# A nanobody on holo-[acyl-carrier-protein] synthase, one mutation at a time

The target is holo-[acyl-carrier-protein] synthase from the *Bacillus cereus* group.

Target sequence: MILGIGFDLVEIERVSRIYKRSPRILQTFLTNKEKVYFDQIMNEHRKFEWLSGRFSAKEAAIKAISSGLGILIKFTDIEILYDELGRPTICLTDEIQSKLLFRVNWNLSITHTKTTAGAFVIIEKIL

Starting nanobody, numbered sequentially from its first residue: QVQLVESGGGLVQAGGSLKVSCAASGRDVFILIFAWFRQAPGKEREFVSGIDWLERTLYADSVKGRFTISRDNTKNTVSLQMDSLKPEDTAVYYCAAGDGFASLGYIKRSADYWGQGTQVTVSS

This is the structural model for those sequences.
Amino acid sequence: MILGIGFDLVEIERVSRIYKRSPRILQTFLTNKEKVYFDQIMNEHRKFEWLSGRFSAKEAAIKAISSGLGILIKFTDIEILYDELGRPTICLTDEIQSKLLFRVNWNLSITHTKTTAGAFVIIEKIL
Amino acid sequence: QVQLVESGGGLVQAGGSLKVSCAASGRDVFILIFAWFRQAPGKEREFVSGIDWLERTLYADSVKGRFTISRDNTKNTVSLQMDSLKPEDTAVYYCAAGDGFASLGYIKRSADYWGQGTQVTVSS
């Protein structure tokens, strides 16, 4: 059963400009593990593709959980890293996970053009 | 530490226009989400409009098409242009801001910073 859906688009250049103006934005946006991954990206274009993908993915996730379950979460309550197959996966903090009355599956897809990053999130109930 | 100071309130005739402004000071305020709320006498504070750091906007149904929110990140100001004003728009207007979280639609439950308000009075 689908519980919630979220979708978001962001302009990569706008994300890069804001980061370059104030790199401290990462403190309000990324977890420590995500910051480590971001710092390891050497190619500048790929770096801001990645960052913009995370913005859109976290916005989409927040939209999905708030519209589906009425739960408010912050960007740093969401961690998006890679599973064993290299797929981006959503993890919530244990504190937020305990607020859920039942278990859910997060389905995430991230894509981009040269100028735009986008993400789509579906939350499904697990029995 | 973020401080928000509203200005531009006043008395205006019904059908008129007024612009209220919010000056934000503090570290990295350009990344905040900003919103305007209002509270009429004897009523609960209600959301009016919001704007995120990407300049995406949201409006309450009661003001959509009449009010316009904008921000100037070089001056760190947020403005609300209020057109076609009605007596029902009479309220204290508050500027609010939220740190680096979620959807703009949820600023009303999680605003971290508040101004002291500016009175807007619309006479019949």

The structures are models, and every statement about binding rests on a computed prediction, not a measurement.

## CDR1 and CDR3

The first variant puts histidine in place of Asp28 and glutamine in place of Phe30, both in CDR1, and serine in place of Tyr106 in CDR3. Predicted binding to the target after these three mutations: far weaker than the template, here the starting nanobody, which stays in place. In the template, Asp28 hydrogen-bonds to the target's Ser22 and forms a salt bridge with its Arg24. Phe30 lies against the target's Ile18, Arg21 and Ser22, and Tyr106 against its Ser66 and Leu72. The variant's model is too uncertain to show what replaces these contacts, so the drop can't be assigned to any one mutation.

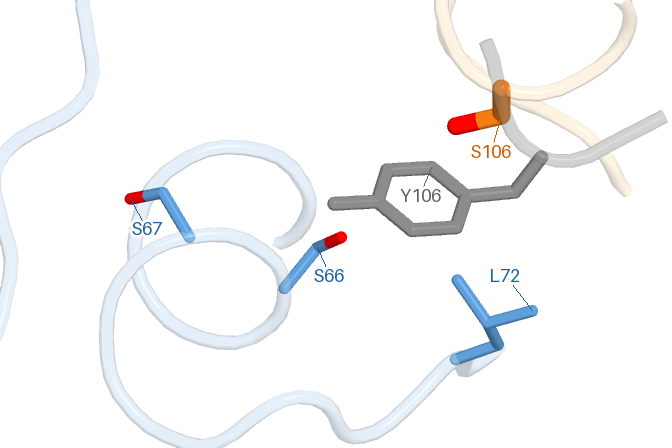
Serine in place of the binder's Tyr106, with the old side chain in gray, the new one in orange and the target's Ser66, Ser67 and Leu72 in blue. Dashes in these pictures mark polar contacts in a single prediction; a bond that most other predictions lack is treated as absent in the text.

Next comes tyrosine in place of Ala102, in CDR3. The mutation seems to enhance affinity, and by a large predicted margin, so this variant becomes the template. Ala102 only grazes the target's Glu59, Ile62, Ile73 and Phe75. Tyr102 lies firmly against the target's Leu72, Ile73 and Lys74, probably because a large aromatic ring offers far more surface than a methyl group. Elsewhere, the binder's Leu54 gains contact with the target's Val15 and Phe55, while Arg27 no longer rests on Arg24.

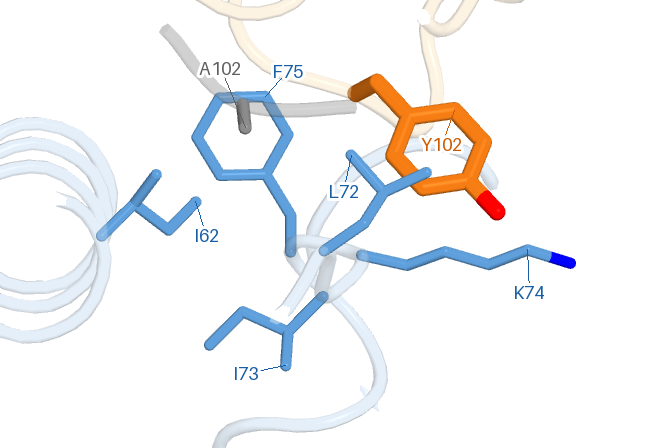
Tyrosine in place of the binder's Ala102, near the target's Ile62, Leu72, Ile73, Lys74 and Phe75.

Now glycine in place of Asp28, in CDR1. One would expect this variant to bind the target more weakly than the template, which is kept. Asp28 forms a salt bridge with the target's Arg24, and Gly28 makes no steady contact with the target. The likely reason is the lost negative charge, since no other acidic binder residue pairs with Arg24 in this template.

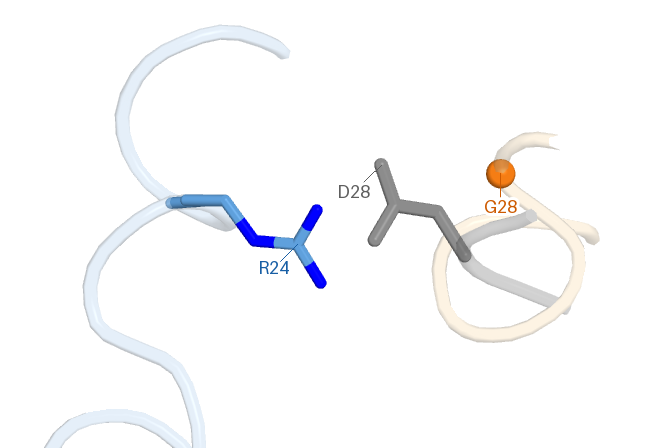
Glycine in place of the binder's Asp28, beside the target's Arg24.

The following variant has isoleucine in place of Tyr102, in CDR3. For this mutation, predicted binding to the target is much lower, and the template stands. Tyr102's contacts with the target's Leu72, Ile73 and Lys74 disappear, leaving Ile102 with only a light touch on Glu59. Isoleucine is greasy too, but it is smaller and has no aromatic ring, which may be why it can't stand in. The binder's Arg56 does gain a side-chain hydrogen bond to the backbone of the target's Leu9, yet the prediction still falls.

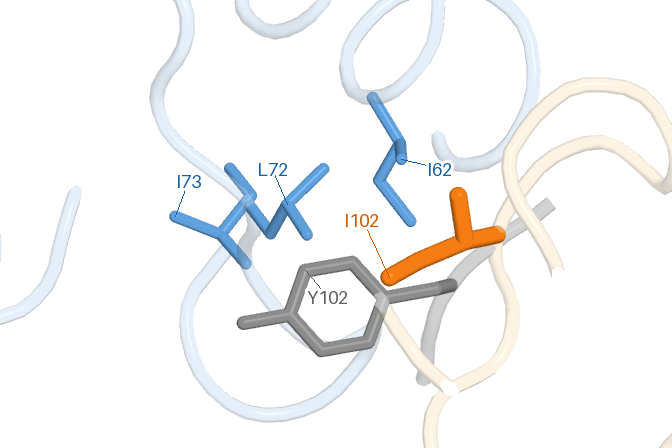
Isoleucine in place of the binder's Tyr102, with the old binder laid onto the new pose and the target's Ile62, Leu72 and Ile73 shown.

## Arg56 in CDR2 and Tyr106 in CDR3

This variant pairs leucine in place of Arg56 with phenylalanine in place of Tyr106. Swap both in and the binder ends up, by prediction, a much weaker one, so the template doesn't change. Arg56 forms salt bridges with the target's Asp8 and Glu59, although it also sits near the positive Lys63. Leu56 rests on the target's Arg14 and Phe55 instead. Phe106 keeps its predecessor's packing against Ile62, Ser66, Leu72 and Ile73, but it has no hydroxyl and loses the hydrogen bond to the backbone of Ile71. Both changes remove polar contacts, and the result doesn't say which matters more.

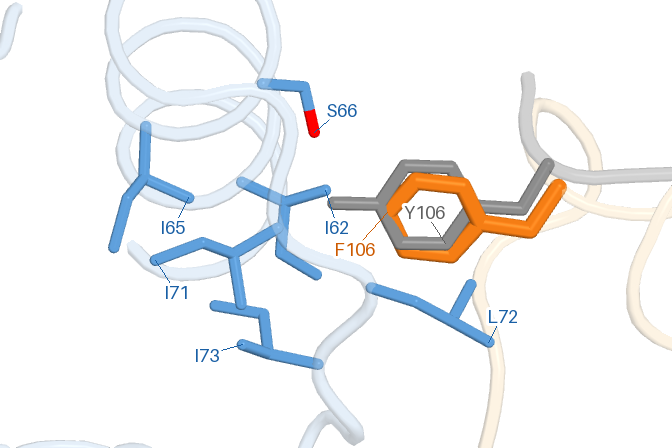
Phenylalanine in place of the binder's Tyr106, among the target's Ile62, Ile65, Ser66, Ile71, Leu72 and Ile73.

## The tip of CDR1

Here aspartate replaces Phe30 and leucine replaces Ile31. The predicted call is better, and this variant becomes the new template. Phe30 was resting on the target's Ser22; Asp30 hydrogen-bonds to that serine and adds a salt bridge with Arg24. Leu31 spreads over the target's Arg24, Ile25, Gln27 and Thr28, where Ile31 reached only Ile25 and Thr28. In CDR2, the binder's Glu55 gains a salt bridge with the target's Arg21. An acidic side chain plausibly suits this arginine-rich patch, but the two mutations came together and the gain can't be divided between them.

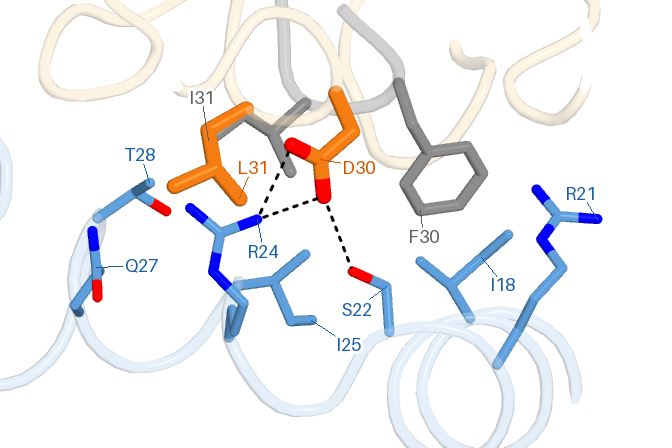
Aspartate in place of the binder's Phe30 and leucine in place of Ile31, with the target's Ile18, Arg21, Ser22, Arg24, Ile25, Gln27 and Thr28.

## Along CDR3

The next mutation is glutamate in place of Ser103. Predicted binding to the target after this change: sharply reduced, and the template is retained. Ser103 hydrogen-bonds to the target's Glu59 and touches Ile62. Glu103 still touches Ile62, but it brings a second negative charge up to Glu59, and repulsion between the two is the likely problem. The binder's Tyr106 also loses its contacts with the target's Ile62 and Ser66.

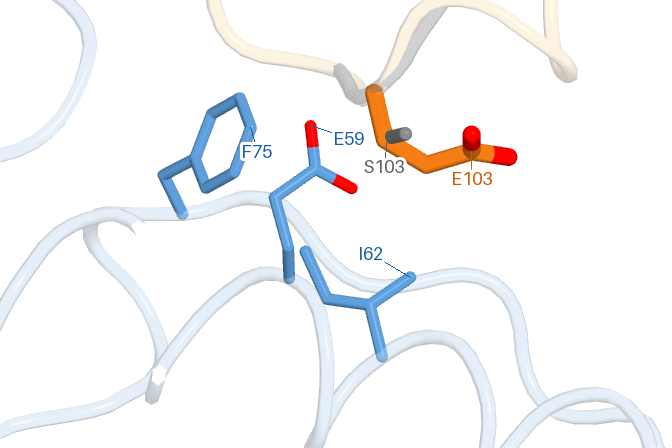
Glutamate in place of the binder's Ser103, near the target's Glu59, Ile62 and Phe75.

Tyrosine in place of Gly100 follows. It seems to diminish affinity, with a large predicted drop, and the template holds. Gly100 only brushes the target's Thr28 and Phe75, while Tyr100 lies squarely against Thr28. That new contact comes with losses in CDR1: Asp30 gives up its salt bridge with the target's Arg24, and Leu31 comes away from Arg24 and Thr28. The added bulk may be crowding CDR1 out of its place.

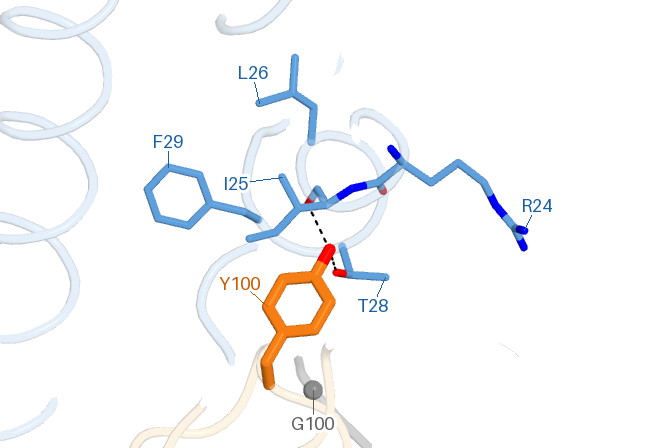
Tyrosine in place of the binder's Gly100, with the target's Arg24, Ile25, Leu26, Thr28 and Phe29.

Then arginine replaces Tyr102 and alanine replaces Tyr106. One would expect this variant to bind the target far more weakly than the template, which remains. Arg102 makes only slight contact with the target's Lys74 and Phe75, in place of Tyr102's packing against Leu72, Ile73 and Lys74. Ala106 keeps a faint touch on Leu72, losing contact with Ile62 and the hydrogen bond to Ser66. Two aromatic rings have gone from a largely greasy part of the target, which probably explains the drop, though not how much each ring contributes.

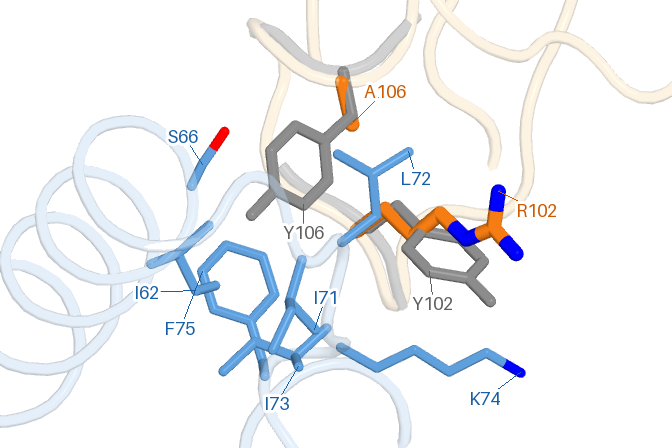
Arginine in place of the binder's Tyr102 and alanine in place of Tyr106, with the target's Ile62, Ser66, Ile71, Leu72, Ile73, Lys74 and Phe75.

## CDR1 again, with Tyr102

This variant carries three mutations: asparagine in place of Asp30, glutamine in place of Leu31 and tryptophan in place of Tyr102. For the trio, predicted binding to the target is much lower, and the template is unchanged. Trp102 rests on the same Leu72, Ile73 and Lys74 as the tyrosine did. Asn30 keeps the hydrogen bond to the target's Ser22 but not the salt bridge with Arg24. Gln31 gains a hydrogen bond to the backbone of Arg24, yet of Leu31's packing only the contact with Ile25 survives. Polar glutamine may suit this spot poorly, but the trio doesn't isolate it.

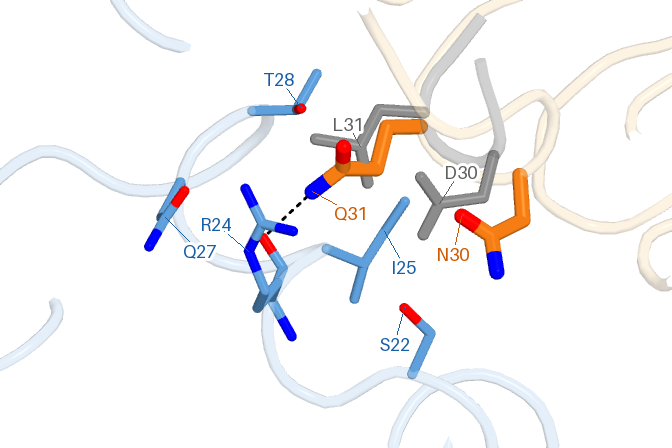
Asparagine in place of the binder's Asp30 and glutamine in place of Leu31, with the target's Ser22, Arg24, Ile25, Gln27 and Thr28.

Asparagine in place of Asp30 is now tried alone. Swap it in and the binder is predicted to bind about as well as the template, which stays. The salt bridge with the target's Arg24 goes and the hydrogen bond to Ser22 remains. Asp28 still faces Arg24, which may be why the lost charge costs so little. By itself, then, this mutation doesn't account for the trio's large drop.

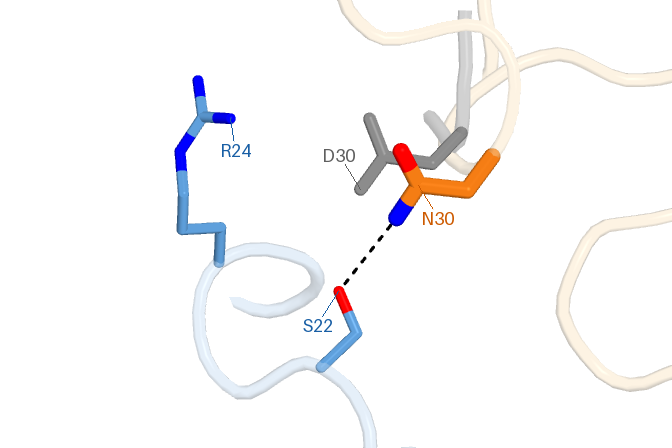
Asparagine in place of the binder's Asp30, beside the target's Ser22 and Arg24.

## Positions 101, 105 and 111 in CDR3

Three mutations arrive together: arginine in place of Phe101, isoleucine in place of Gly105 and valine in place of Ala111. The predicted call is better, and the variant becomes the template. Arg101 keeps the backbone hydrogen bond with the target's Phe75 and the contacts with Thr28 and Lys74, though it loses those with Gln27 and Thr76 and sits near Lys74's like charge. Ile105 rests on the target's Ile62 and Lys63, where Gly105 had no steady contact. Val111, like Ala111, doesn't steadily touch the target. The new greasy contact at 105 is a plausible source of the gain, but nothing here separates it from the other two changes.

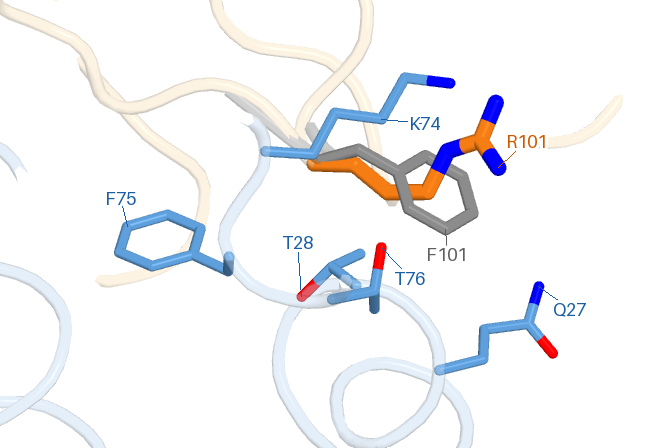
Arginine in place of the binder's Phe101, with the target's Gln27, Thr28, Lys74, Phe75 and Thr76.

## Leu54 and Arg56 in CDR2

In CDR2, lysine replaces Leu54 and methionine replaces Arg56. Predicted binding to the target after this pair: greatly reduced, with the template kept. Leu54 lies against the target's Val15, Ile18 and Phe55, and its backbone hydrogen-bonds to Arg14. Lys54 keeps only Phe55 from that set, adding a salt bridge with Glu59. Met56 has no charge to replace Arg56's salt bridge with Asp8, and just skims Glu59 and Lys63. The lost packing and lost charge could each contribute.

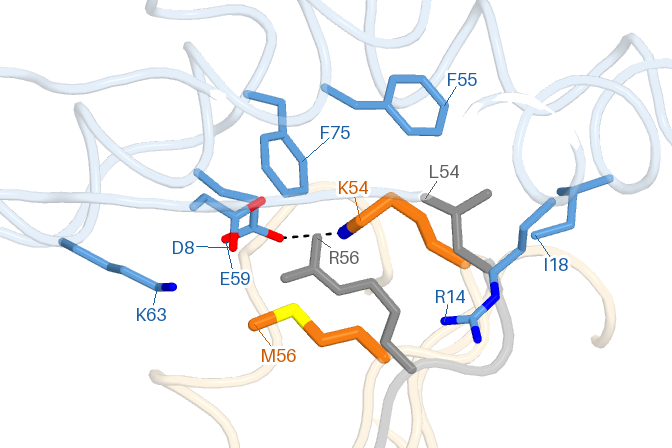
Lysine in place of the binder's Leu54 and methionine in place of Arg56, with the target's Asp8, Arg14, Ile18, Phe55, Glu59, Lys63 and Phe75.

## Asp28 and position 101

Glycine in place of Asp28 now comes with lysine in place of Arg101. The pair seems to leave affinity about where it was, by prediction, and the template is not replaced. Gly28 loses the salt bridge with the target's Arg24. Lys101 keeps its predecessor's contacts with Thr28 and Lys74 and the backbone hydrogen bond with Phe75, as might be expected of one long, positively charged side chain replacing another.

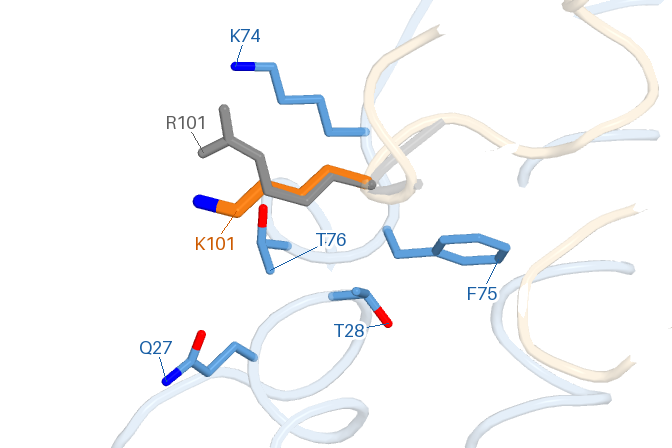
Lysine in place of the binder's Arg101, with the target's Gln27, Thr28, Lys74, Phe75 and Thr76.

Last is histidine in place of Asp28, alone. One would expect this variant to bind the target about as tightly as the template, which therefore stands. His28 barely meets Arg24 and the salt bridge is gone. Asp30 still pairs with that arginine, which may make Asp28 dispensable here.

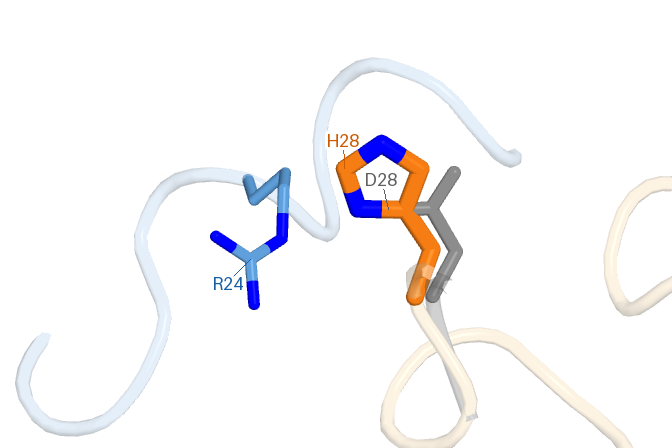
Histidine in place of the binder's Asp28, beside the target's Arg24.

The best design overall is thus the one with arginine at 101, isoleucine at 105 and valine at 111, built on the earlier changes at 30, 31 and 102. It is predicted to bind far better than the starting nanobody.

Final nanobody: QVQLVESGGGLVQAGGSLKVSCAASGRDVDLLIFAWFRQAPGKEREFVSGIDWLERTLYADSVKGRFTISRDNTKNTVSLQMDSLKPEDTAVYYCAAGDGRYSLIYIKRSVDYWGQGTQVTVSS

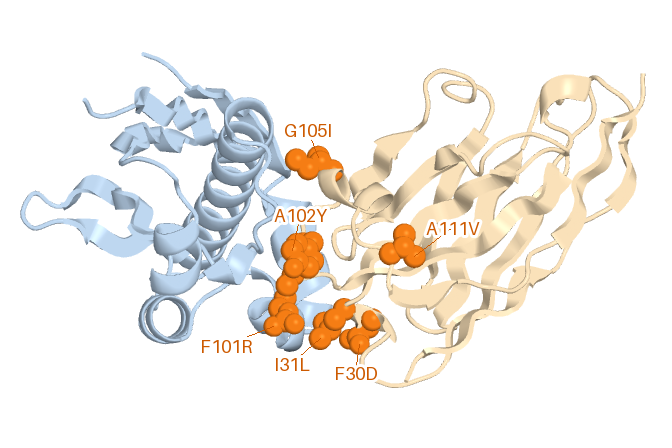
The whole final complex, with the target in pale blue, the binder in pale orange and the side chains that differ from the start as orange spheres.

## What this target wants from a binder

The predictions favor an aromatic side chain at binder position 102, against the target's Leu72, Ile73 and Lys74. Tyrosine beats alanine and isoleucine there in single swaps; tryptophan makes the same contacts but was never tried alone. Tyr106 also looks worth keeping, for its packing and its hydrogen bonds, though every change there came with others.

Near the target's Arg24, the predictions favor at least one acidic residue in CDR1. Losing Asp28 hurts when it is the only one, and costs little once Asp30 is present. At 31, a greasy leucine looks suitable, with less certainty.

In CDR2, Leu54 for packing and Arg56 for its salt bridge with Asp8 are best left alone, although neither was tested singly. Position 101 tolerates a long, positive side chain, and isoleucine at 105 is a promising but unisolated addition.

Two things to avoid stand out from single swaps: a negative charge at 103, facing the target's Glu59, and a bulky side chain at 100, next to CDR1.